The target was a YdhK family protein from Staphylococcus, with this sequence: MKHNDESKVPEDMTSTNEGEFKVGDKVTITAGHMPGMKGAEATVKGAYKTYAYVVSYKPTNGNEKVSNHKWVVNEEIKDAPKDGFSKGDTVKLEANHMSGMKGATANIDNVKKTTVYVVDYKSKDNGKIIKNHKWMTGNELKAR

The binder began as this 64-residue miniprotein: SEEAERLAKLFERLAARLLDGGVVSEEEYSEYMQEMFHPYQDGQVKGQKKAVRELEEMVRRMRQ

Predicted structure:
């Protein structure tokens, strides 16, 4: 299995300290996006000010339509304007969070101007560290 | 869903075996977990099954 750039943060992301959490903060994950995630101890590795989108798209590789995917950030969309896209816009994804996403035409289902976070966390299932997990929002984390 | 949960847990076990067996690095392990995160979160069972099959093949090759 060959995966090479999924964990990289786009180079044009704007780091911020305006959010609830700061780089280095120890947090607990309240979301259960994977087995072993909910309740996991995590460390904030990055905090970025952006527009976060919920998107729906038909993958380029014949996989099932993806509905209401959270989260794609502004810097992961082709020709993204500085002040973001609006709900209802049709865009071309440059993100490759999963097979068939990059290059797909997507609809913007919702938009939030917010801080997004990258975290390292320790799985509650097996104690293994998941590094550079993106993207978490502030309401998916709490202070430890 | 129960199916999505089972597939994600199976994937996690397979990825851990590859990591423990030295086939993948800690960074690669994290990338694979990220790959399952998205179809799991989105309810894309076909995508989850495809990801699981890929890791099953890697584990089988590791034993050879």
């Amino acid at each position: 299995m060959k995966h090479n750039d999924e964990s990289k943060v786009p180079e044009d992301m704007t780091s911020t300290n305006e959010g609830e959490f700061k780089v280095g903060d120890k947090v607990t994950i309240t979301a259960g996006h994977m087995p072993g995630m909910k309740g996991a101890e995590a460390t904030v590795k990055g905090a970025y000010k952006t527009y976060a989108y919920v998107v729906s798209y038909k993958p380029t590789n014949g996989n099932e339509k993806v509905s209401n995917h959270k989260w794609v950030v502004n810097e992961e969309i082709k020709d993204a304007p500085k002040d973001g896209f609006s709900k209802g816009d049709t865009v071309k994804l440059e993100a490759n969070h999963m097979s068939g996403m990059k290059g797909a035409t997507a609809n913007i289902d919702n938009v939030k101007k917010t801080t997004v976070y990258v975290v390292d966390y320790k799985s509650k299932d097996n104690g293994k560290i998941i590094k550079n997990h993106k993207w978490m929002t502030g309401n998916e984390l709490k202070a430890r | 869903s129960e199916e999505a949960e089972r597939l994600a847990k199976l994937f996690e076990r397979l990825a851990a075996r590859l990591l423990d067996g030295g086939v993948v690095s800690e960074e690669e392990y994290s990338e694979y977990m990220q790959e399952m995160f998205h179809p799991y979160q989105d309810g894309q069972v076909k995508g989850q099954k495809k990801a699981v099959r890929e890791l099953e093949e890697m584990v089988r090759r590791m034993r050879q």

The site combined target loops carrying His33, Met34, Pro35, His69 and Met98 with a lysine-rich strand running from Lys128 to His133. The binder's second helix lay across both, with its first helix alongside. Every structure and every change in binding described here was computed, not measured.

The first design put asparagine in place of the binder's Glu12 and, compared with the starting sequence, produced looser predicted binding. On the first helix, the glutamate had hydrogen-bonded to target Ser123 while resting against the similarly charged Asp125. Asparagine removed that charge but may have been too short to reach these partners. The variant had no reliable pose, and the starting sequence remained the incumbent, the best design so far.

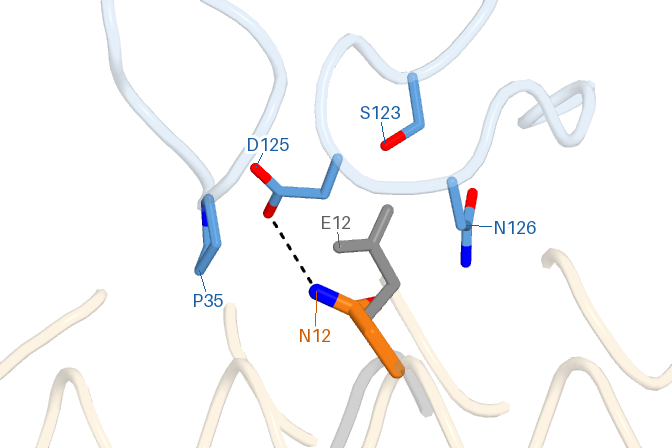
Asparagine (orange) in place of binder Glu12 (gray), with target Pro35, Ser123, Asp125 and Asn126 in blue. Dashes in these pictures mark polar contacts in a single prediction; only those that persist from model to model count as bonds in the text.

With aspartate in place of Ser30, on the binder's second helix, interaction with the target was predicted to be strongly disfavoured. Serine had nestled against target Ile130 and Lys131 and hydrogen-bonded to the Lys131 backbone. No dependable pose emerged for aspartate. A larger, charged group probably fitted poorly so close to the strand, even with a lysine nearby.

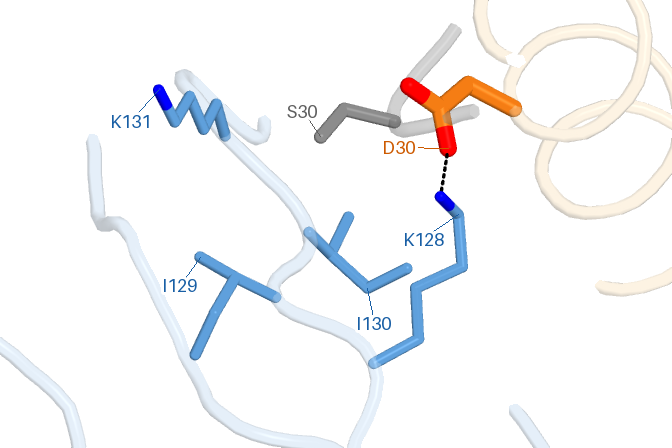
Aspartate in place of binder Ser30, with target Lys128, Ile129, Ile130 and Lys131.

Glutamine in place of Ala8 yielded a binder expected to grip the target less firmly than the incumbent. This first-helix alanine had laid its methyl group against target Pro35. The variant's placement was uncertain, but a long polar side chain was plausibly a poor match for that small nonpolar contact.

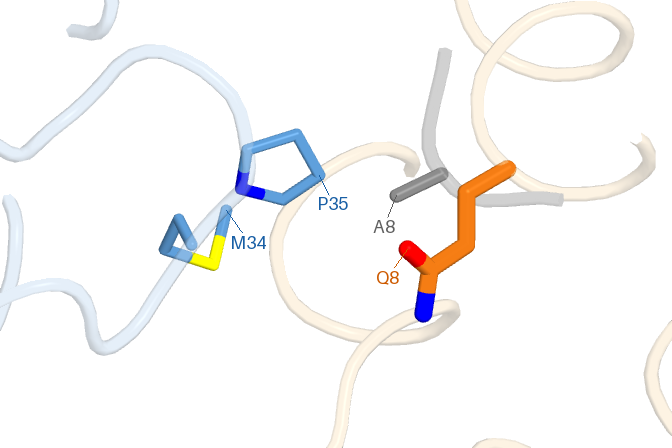
Glutamine in place of binder Ala8, with target Met34 and Pro35.

Glutamate in place of the binder's Gly47 produced far tighter predicted binding. The glycine, on the third helix, had made no lasting contact, whereas glutamate reached a target loop and hydrogen-bonded to Asn63. Elsewhere, binder Glu35 lost its hydrogen bond to target His3. The new bond may have contributed to the gain, as may glutamate's much greater tendency to form a helix. This design became the incumbent, and Glu47 was carried forward.

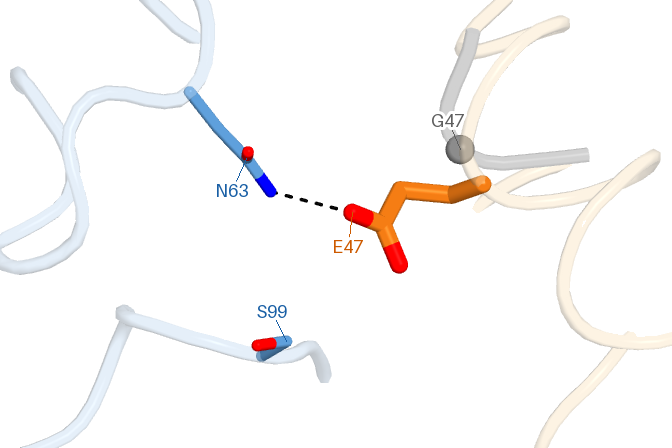
Glutamate in place of binder Gly47, with target Asn63 and Ser99.

With tyrosine in place of the binder's Ser30, the modelled interaction was heavily disfavoured relative to the new incumbent. Tyrosine kept a hydroxyl, but at the far end of a large ring, where it seemed unlikely to reproduce serine's close approach to target Ile130 and the Lys131 backbone. Without a trustworthy pose, crowding remained an inference.

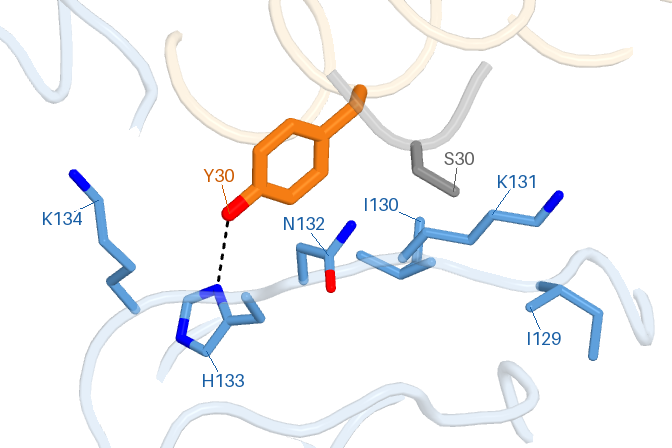
Tyrosine in place of binder Ser30, with the target stretch from Ile129 to Lys134.

Serine in place of Asp20 yielded a binder predicted to hold the target far less firmly. From the first helix, the aspartate had formed a salt bridge with target Lys128. The variant could not be placed with confidence, but a neutral serine could not supply that pairing, which suggested that the negative charge mattered.

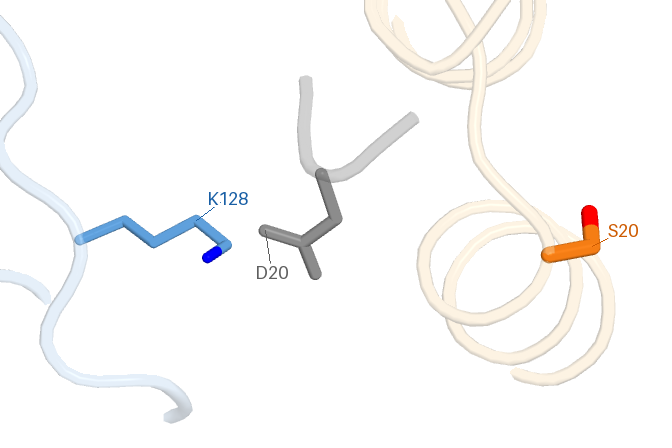
Serine in place of binder Asp20, laid onto the earlier design's pose, with target Lys128.

Glutamine in place of the binder's Glu12 produced roughly equivalent predicted binding. It still lay against target Asp125 and now hydrogen-bonded to it, giving up the bond to Ser123 along with the charge repulsion. Those changes may have balanced out. Set beside the shorter asparagine, this suggested that reach mattered more than charge here. The incumbent kept its glutamate.

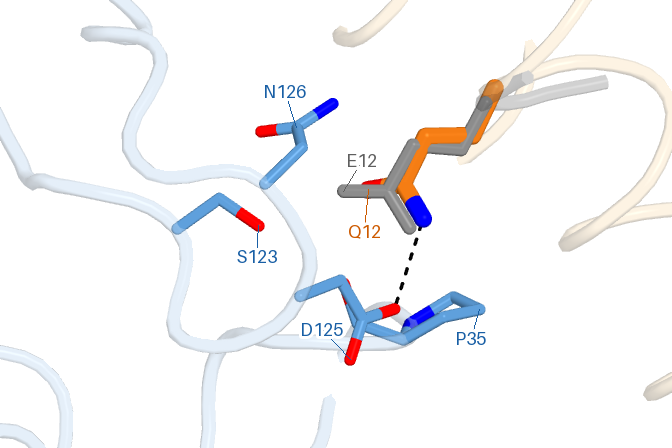
Glutamine in place of binder Glu12, with target Pro35, Ser123, Asp125 and Asn126.

With glutamate in place of the binder's Asp20, the computed interaction was disfavoured. The salt bridge to target Lys128 survived, and the longer side chain also leaned against that lysine, so the contacts alone did not explain the decline. Perhaps the more flexible glutamate cost more to hold in position. Keeping the charge was nevertheless less damaging than the change to serine.

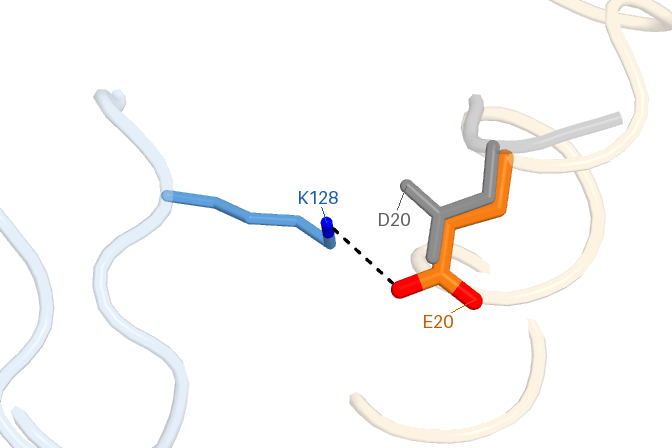
Glutamate in place of binder Asp20, with target Lys128.

Glutamate in place of Ala16, on the first helix, gave a binder with a weaker predicted grip than the incumbent. Alanine had simply touched target Lys128. Glutamate kept that contact and also met target Asn126, forming a hydrogen bond. Binder Tyr29 gained a bond to Asn126 too, and binder Phe37 gained contact with target Met37. These additions did not account for the result, although the cost of partly burying a charge might have outweighed them.

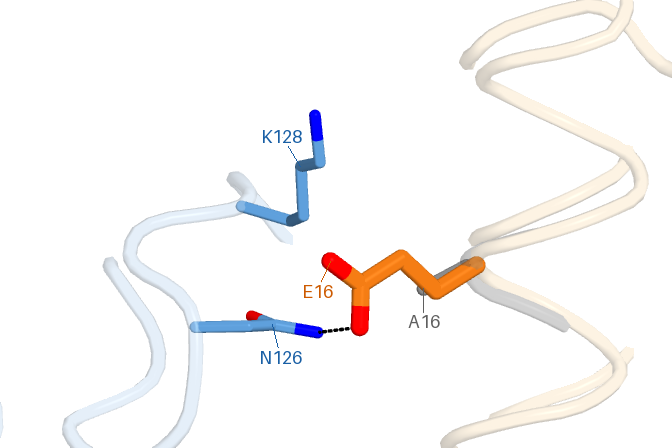
Glutamate in place of binder Ala16, with target Asn126 and Lys128.

Leucine in place of the binder's Ser30 produced much looser predicted binding. A hydrophobic side chain might have seemed a natural partner for target Ile130, but leucine added bulk and removed the hydroxyl beside the Lys131 backbone, and no secure pose was found. Acidic, aromatic and aliphatic replacements had now all fared badly. All were larger than serine, which pointed to a shortage of room.

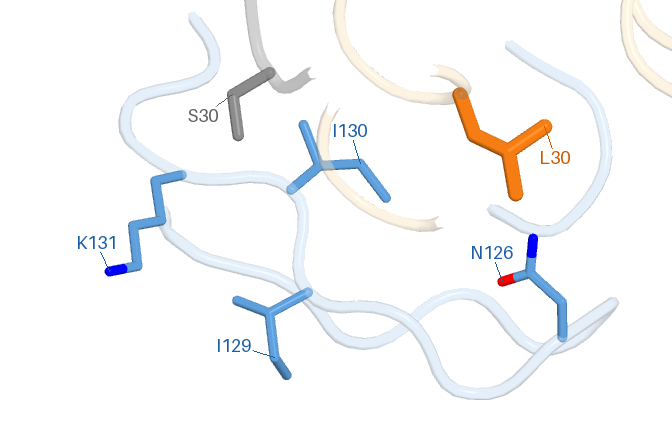
Leucine in place of binder Ser30, laid onto the earlier design's pose, with target Asn126, Ile129, Ile130 and Lys131.

With asparagine in place of the binder's Tyr29, interaction was expected to be sharply disfavoured. In the incumbent, this second-helix ring lay against target Lys128 and Ile130. The variant's pose was unresolved, but a short amide presumably could not cover the hydrocarbon portions of those side chains as a broad aromatic ring had.

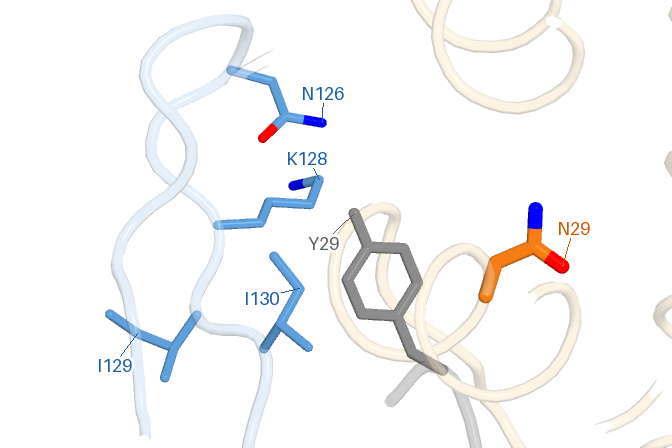
Asparagine in place of binder Tyr29, laid onto the earlier design's pose, with target Asn126, Lys128, Ile129 and Ile130.

Tyrosine in place of Glu31 yielded a binder modelled to grip far less firmly. The glutamate, on the second helix, had rested against target Ser7. That modest contact hardly explained so large a drop, and the variant offered no reliable structure to inspect. Either the ring's bulk or the missing charge could have been responsible.

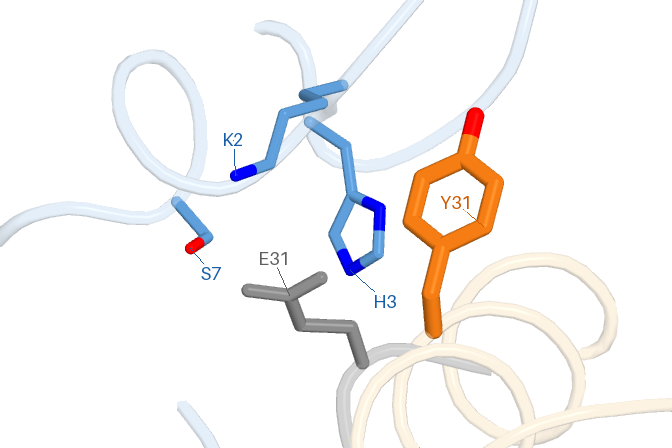
Tyrosine in place of binder Glu31, with target Lys2, His3 and Ser7.

Glutamine in place of the binder's Met58 left predicted binding about level with the incumbent's. The third-helix methionine had touched target Met1, whereas glutamine found no consistent partner. Elsewhere, binder Tyr29 gained a hydrogen bond to target Asn126. The contact with the tip of the target chain therefore looked dispensable, though Met58 stayed.

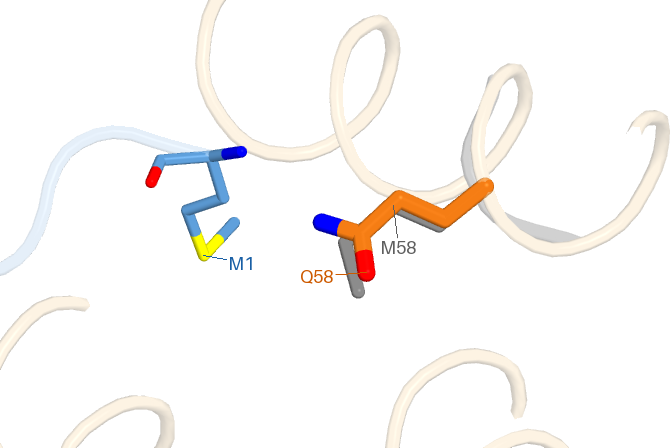
Glutamine in place of binder Met58, with target Met1.

With methionine in place of the binder's Phe37, interaction was predicted to be favoured. From the second helix, methionine met the same target residues as the ring had, His33, Met34 and His133, and binder Tyr29 picked up its hydrogen bond to target Asn126. That bond had also appeared in designs that brought no improvement, so an easier fit for the slimmer side chain seemed the likelier reason. This design became the incumbent.

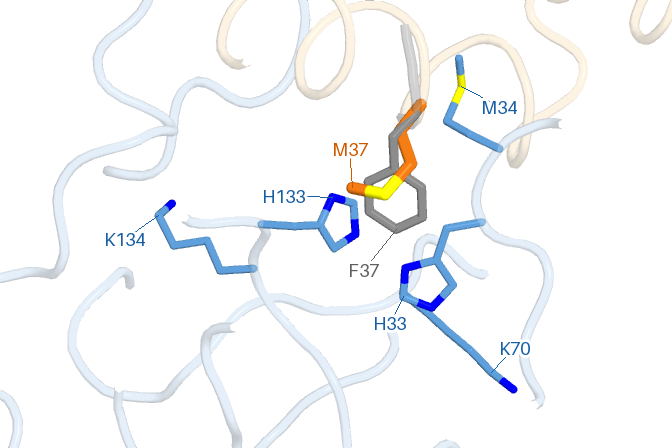
Methionine in place of binder Phe37, with target His33, Met34, Lys70, His133 and Lys134.

Serine in place of the binder's newly acquired Met37 yielded a design expected to grip more firmly still. Serine stayed against target His33 and Met34 but no longer reached His133, and binder Asp42 lost contact with target Val66 and Met98. Lost contacts did not explain a gain, but the progression from phenylalanine through methionine to serine suggested that less bulk suited this spot among the histidines. Ser37 joined Glu47 in the incumbent.

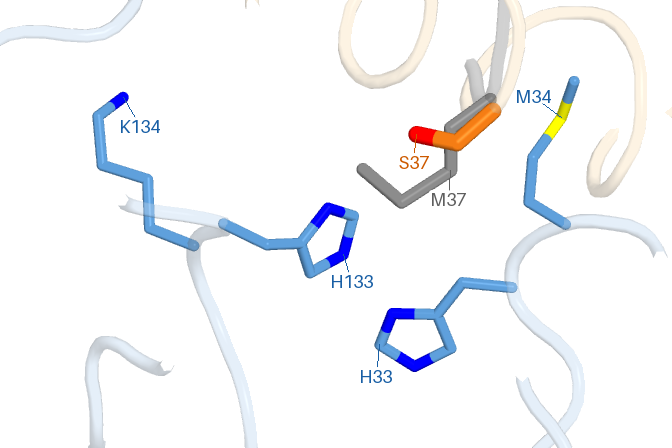
Serine in place of binder Met37, with target His33, Met34, His133 and Lys134.

Arginine in place of Gln44, in the loop after the binder's second helix, produced much the same predicted binding. Glutamine had only grazed target Glu64, Lys65, Val66 and Met98. Arginine hydrogen-bonded to the backbones of Glu64 and Lys65 and settled against Val66 and Met98, but binder Glu47 lost its bond to target Asn63. One hold on that loop had apparently been traded for another, and the replacement was not kept.

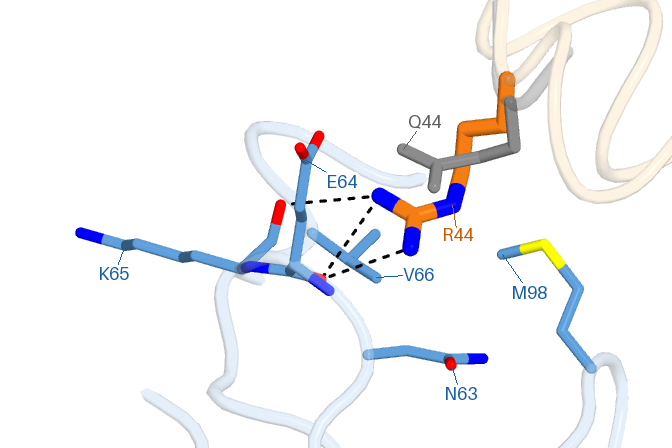
Arginine in place of binder Gln44, with target Asn63, Glu64, Lys65, Val66 and Met98.

With leucine in place of the binder's Gln41, the computed interaction was strongly disfavoured. Glutamine, late in the second helix, had lain against target His33. Leucine made no persistent contact, and binder Glu31 also lost a hydrogen bond to target Ser7. The longer, polar amide probably suited the histidine better than a branched hydrocarbon did.

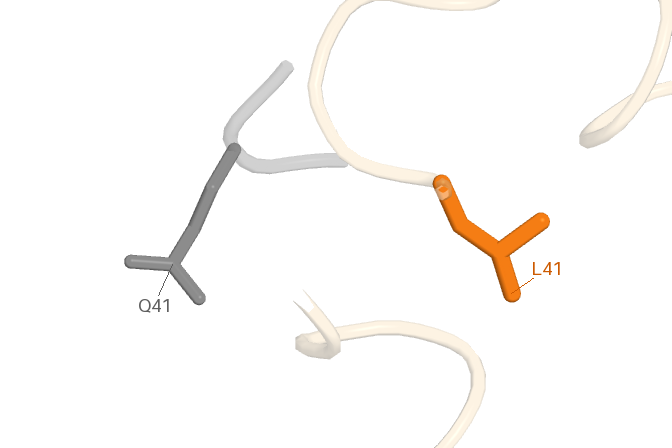
Leucine in place of binder Gln41, with the old binder laid onto the new pose and no target residue near enough to be drawn.

Leucine in place of Lys9 yielded a binder predicted to grip about as firmly as the incumbent. Both side chains rested on target Pro35 from the first helix, suggesting that lysine's hydrocarbon stem made the contact and its charge added little. Lys9 was retained.

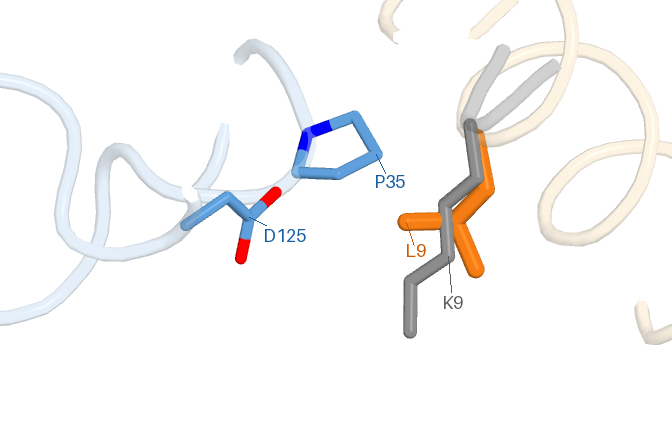
Leucine in place of binder Lys9, with target Pro35 and Asp125.

The best design overall carried glutamate in place of Gly47 and serine in place of Phe37, and its predicted binding was far better than at the start. Its sequence was: SEEAERLAKLFERLAARLLDGGVVSEEEYSEYMQEMSHPYQDGQVKEQKKAVRELEEMVRRMRQ

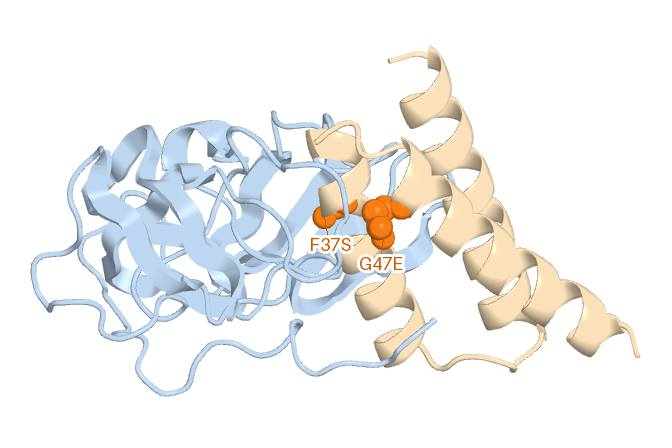
The whole final complex, with the target pale blue, the binder pale orange and the changed side chains, Ser37 and Glu47, as orange spheres.

So what did this target want from a binder? Along its strand, the predictions favoured a short acid at binder position 20 to pair with target Lys128, a tyrosine at 29 to cover Lys128 and Ile130, and a small serine at 30 against the Lys131 backbone. Facing the target loop from His33 to Pro35, they favoured small side chains at binder positions 8 and 37 and a polar glutamine at 41. They also preferred glutamate at binder position 47, within reach of target Asn63, glutamate over tyrosine at 31, and the length of glutamate or glutamine at 12. Binder positions 9, 44 and 58 each tolerated the replacement tried, while other contact residues, including the binder's Met33, His38 and Tyr40, went untested.

The predictions argued against adding bulk at binder positions 8 and 30, putting glutamate at 16, shortening the side chains at 12 and 29, neutralizing or lengthening the acid at 20, and placing leucine at 41. They also warned against judging a design by its added contacts, since the modelled binding seemed to depend more on how well each side chain fitted its place.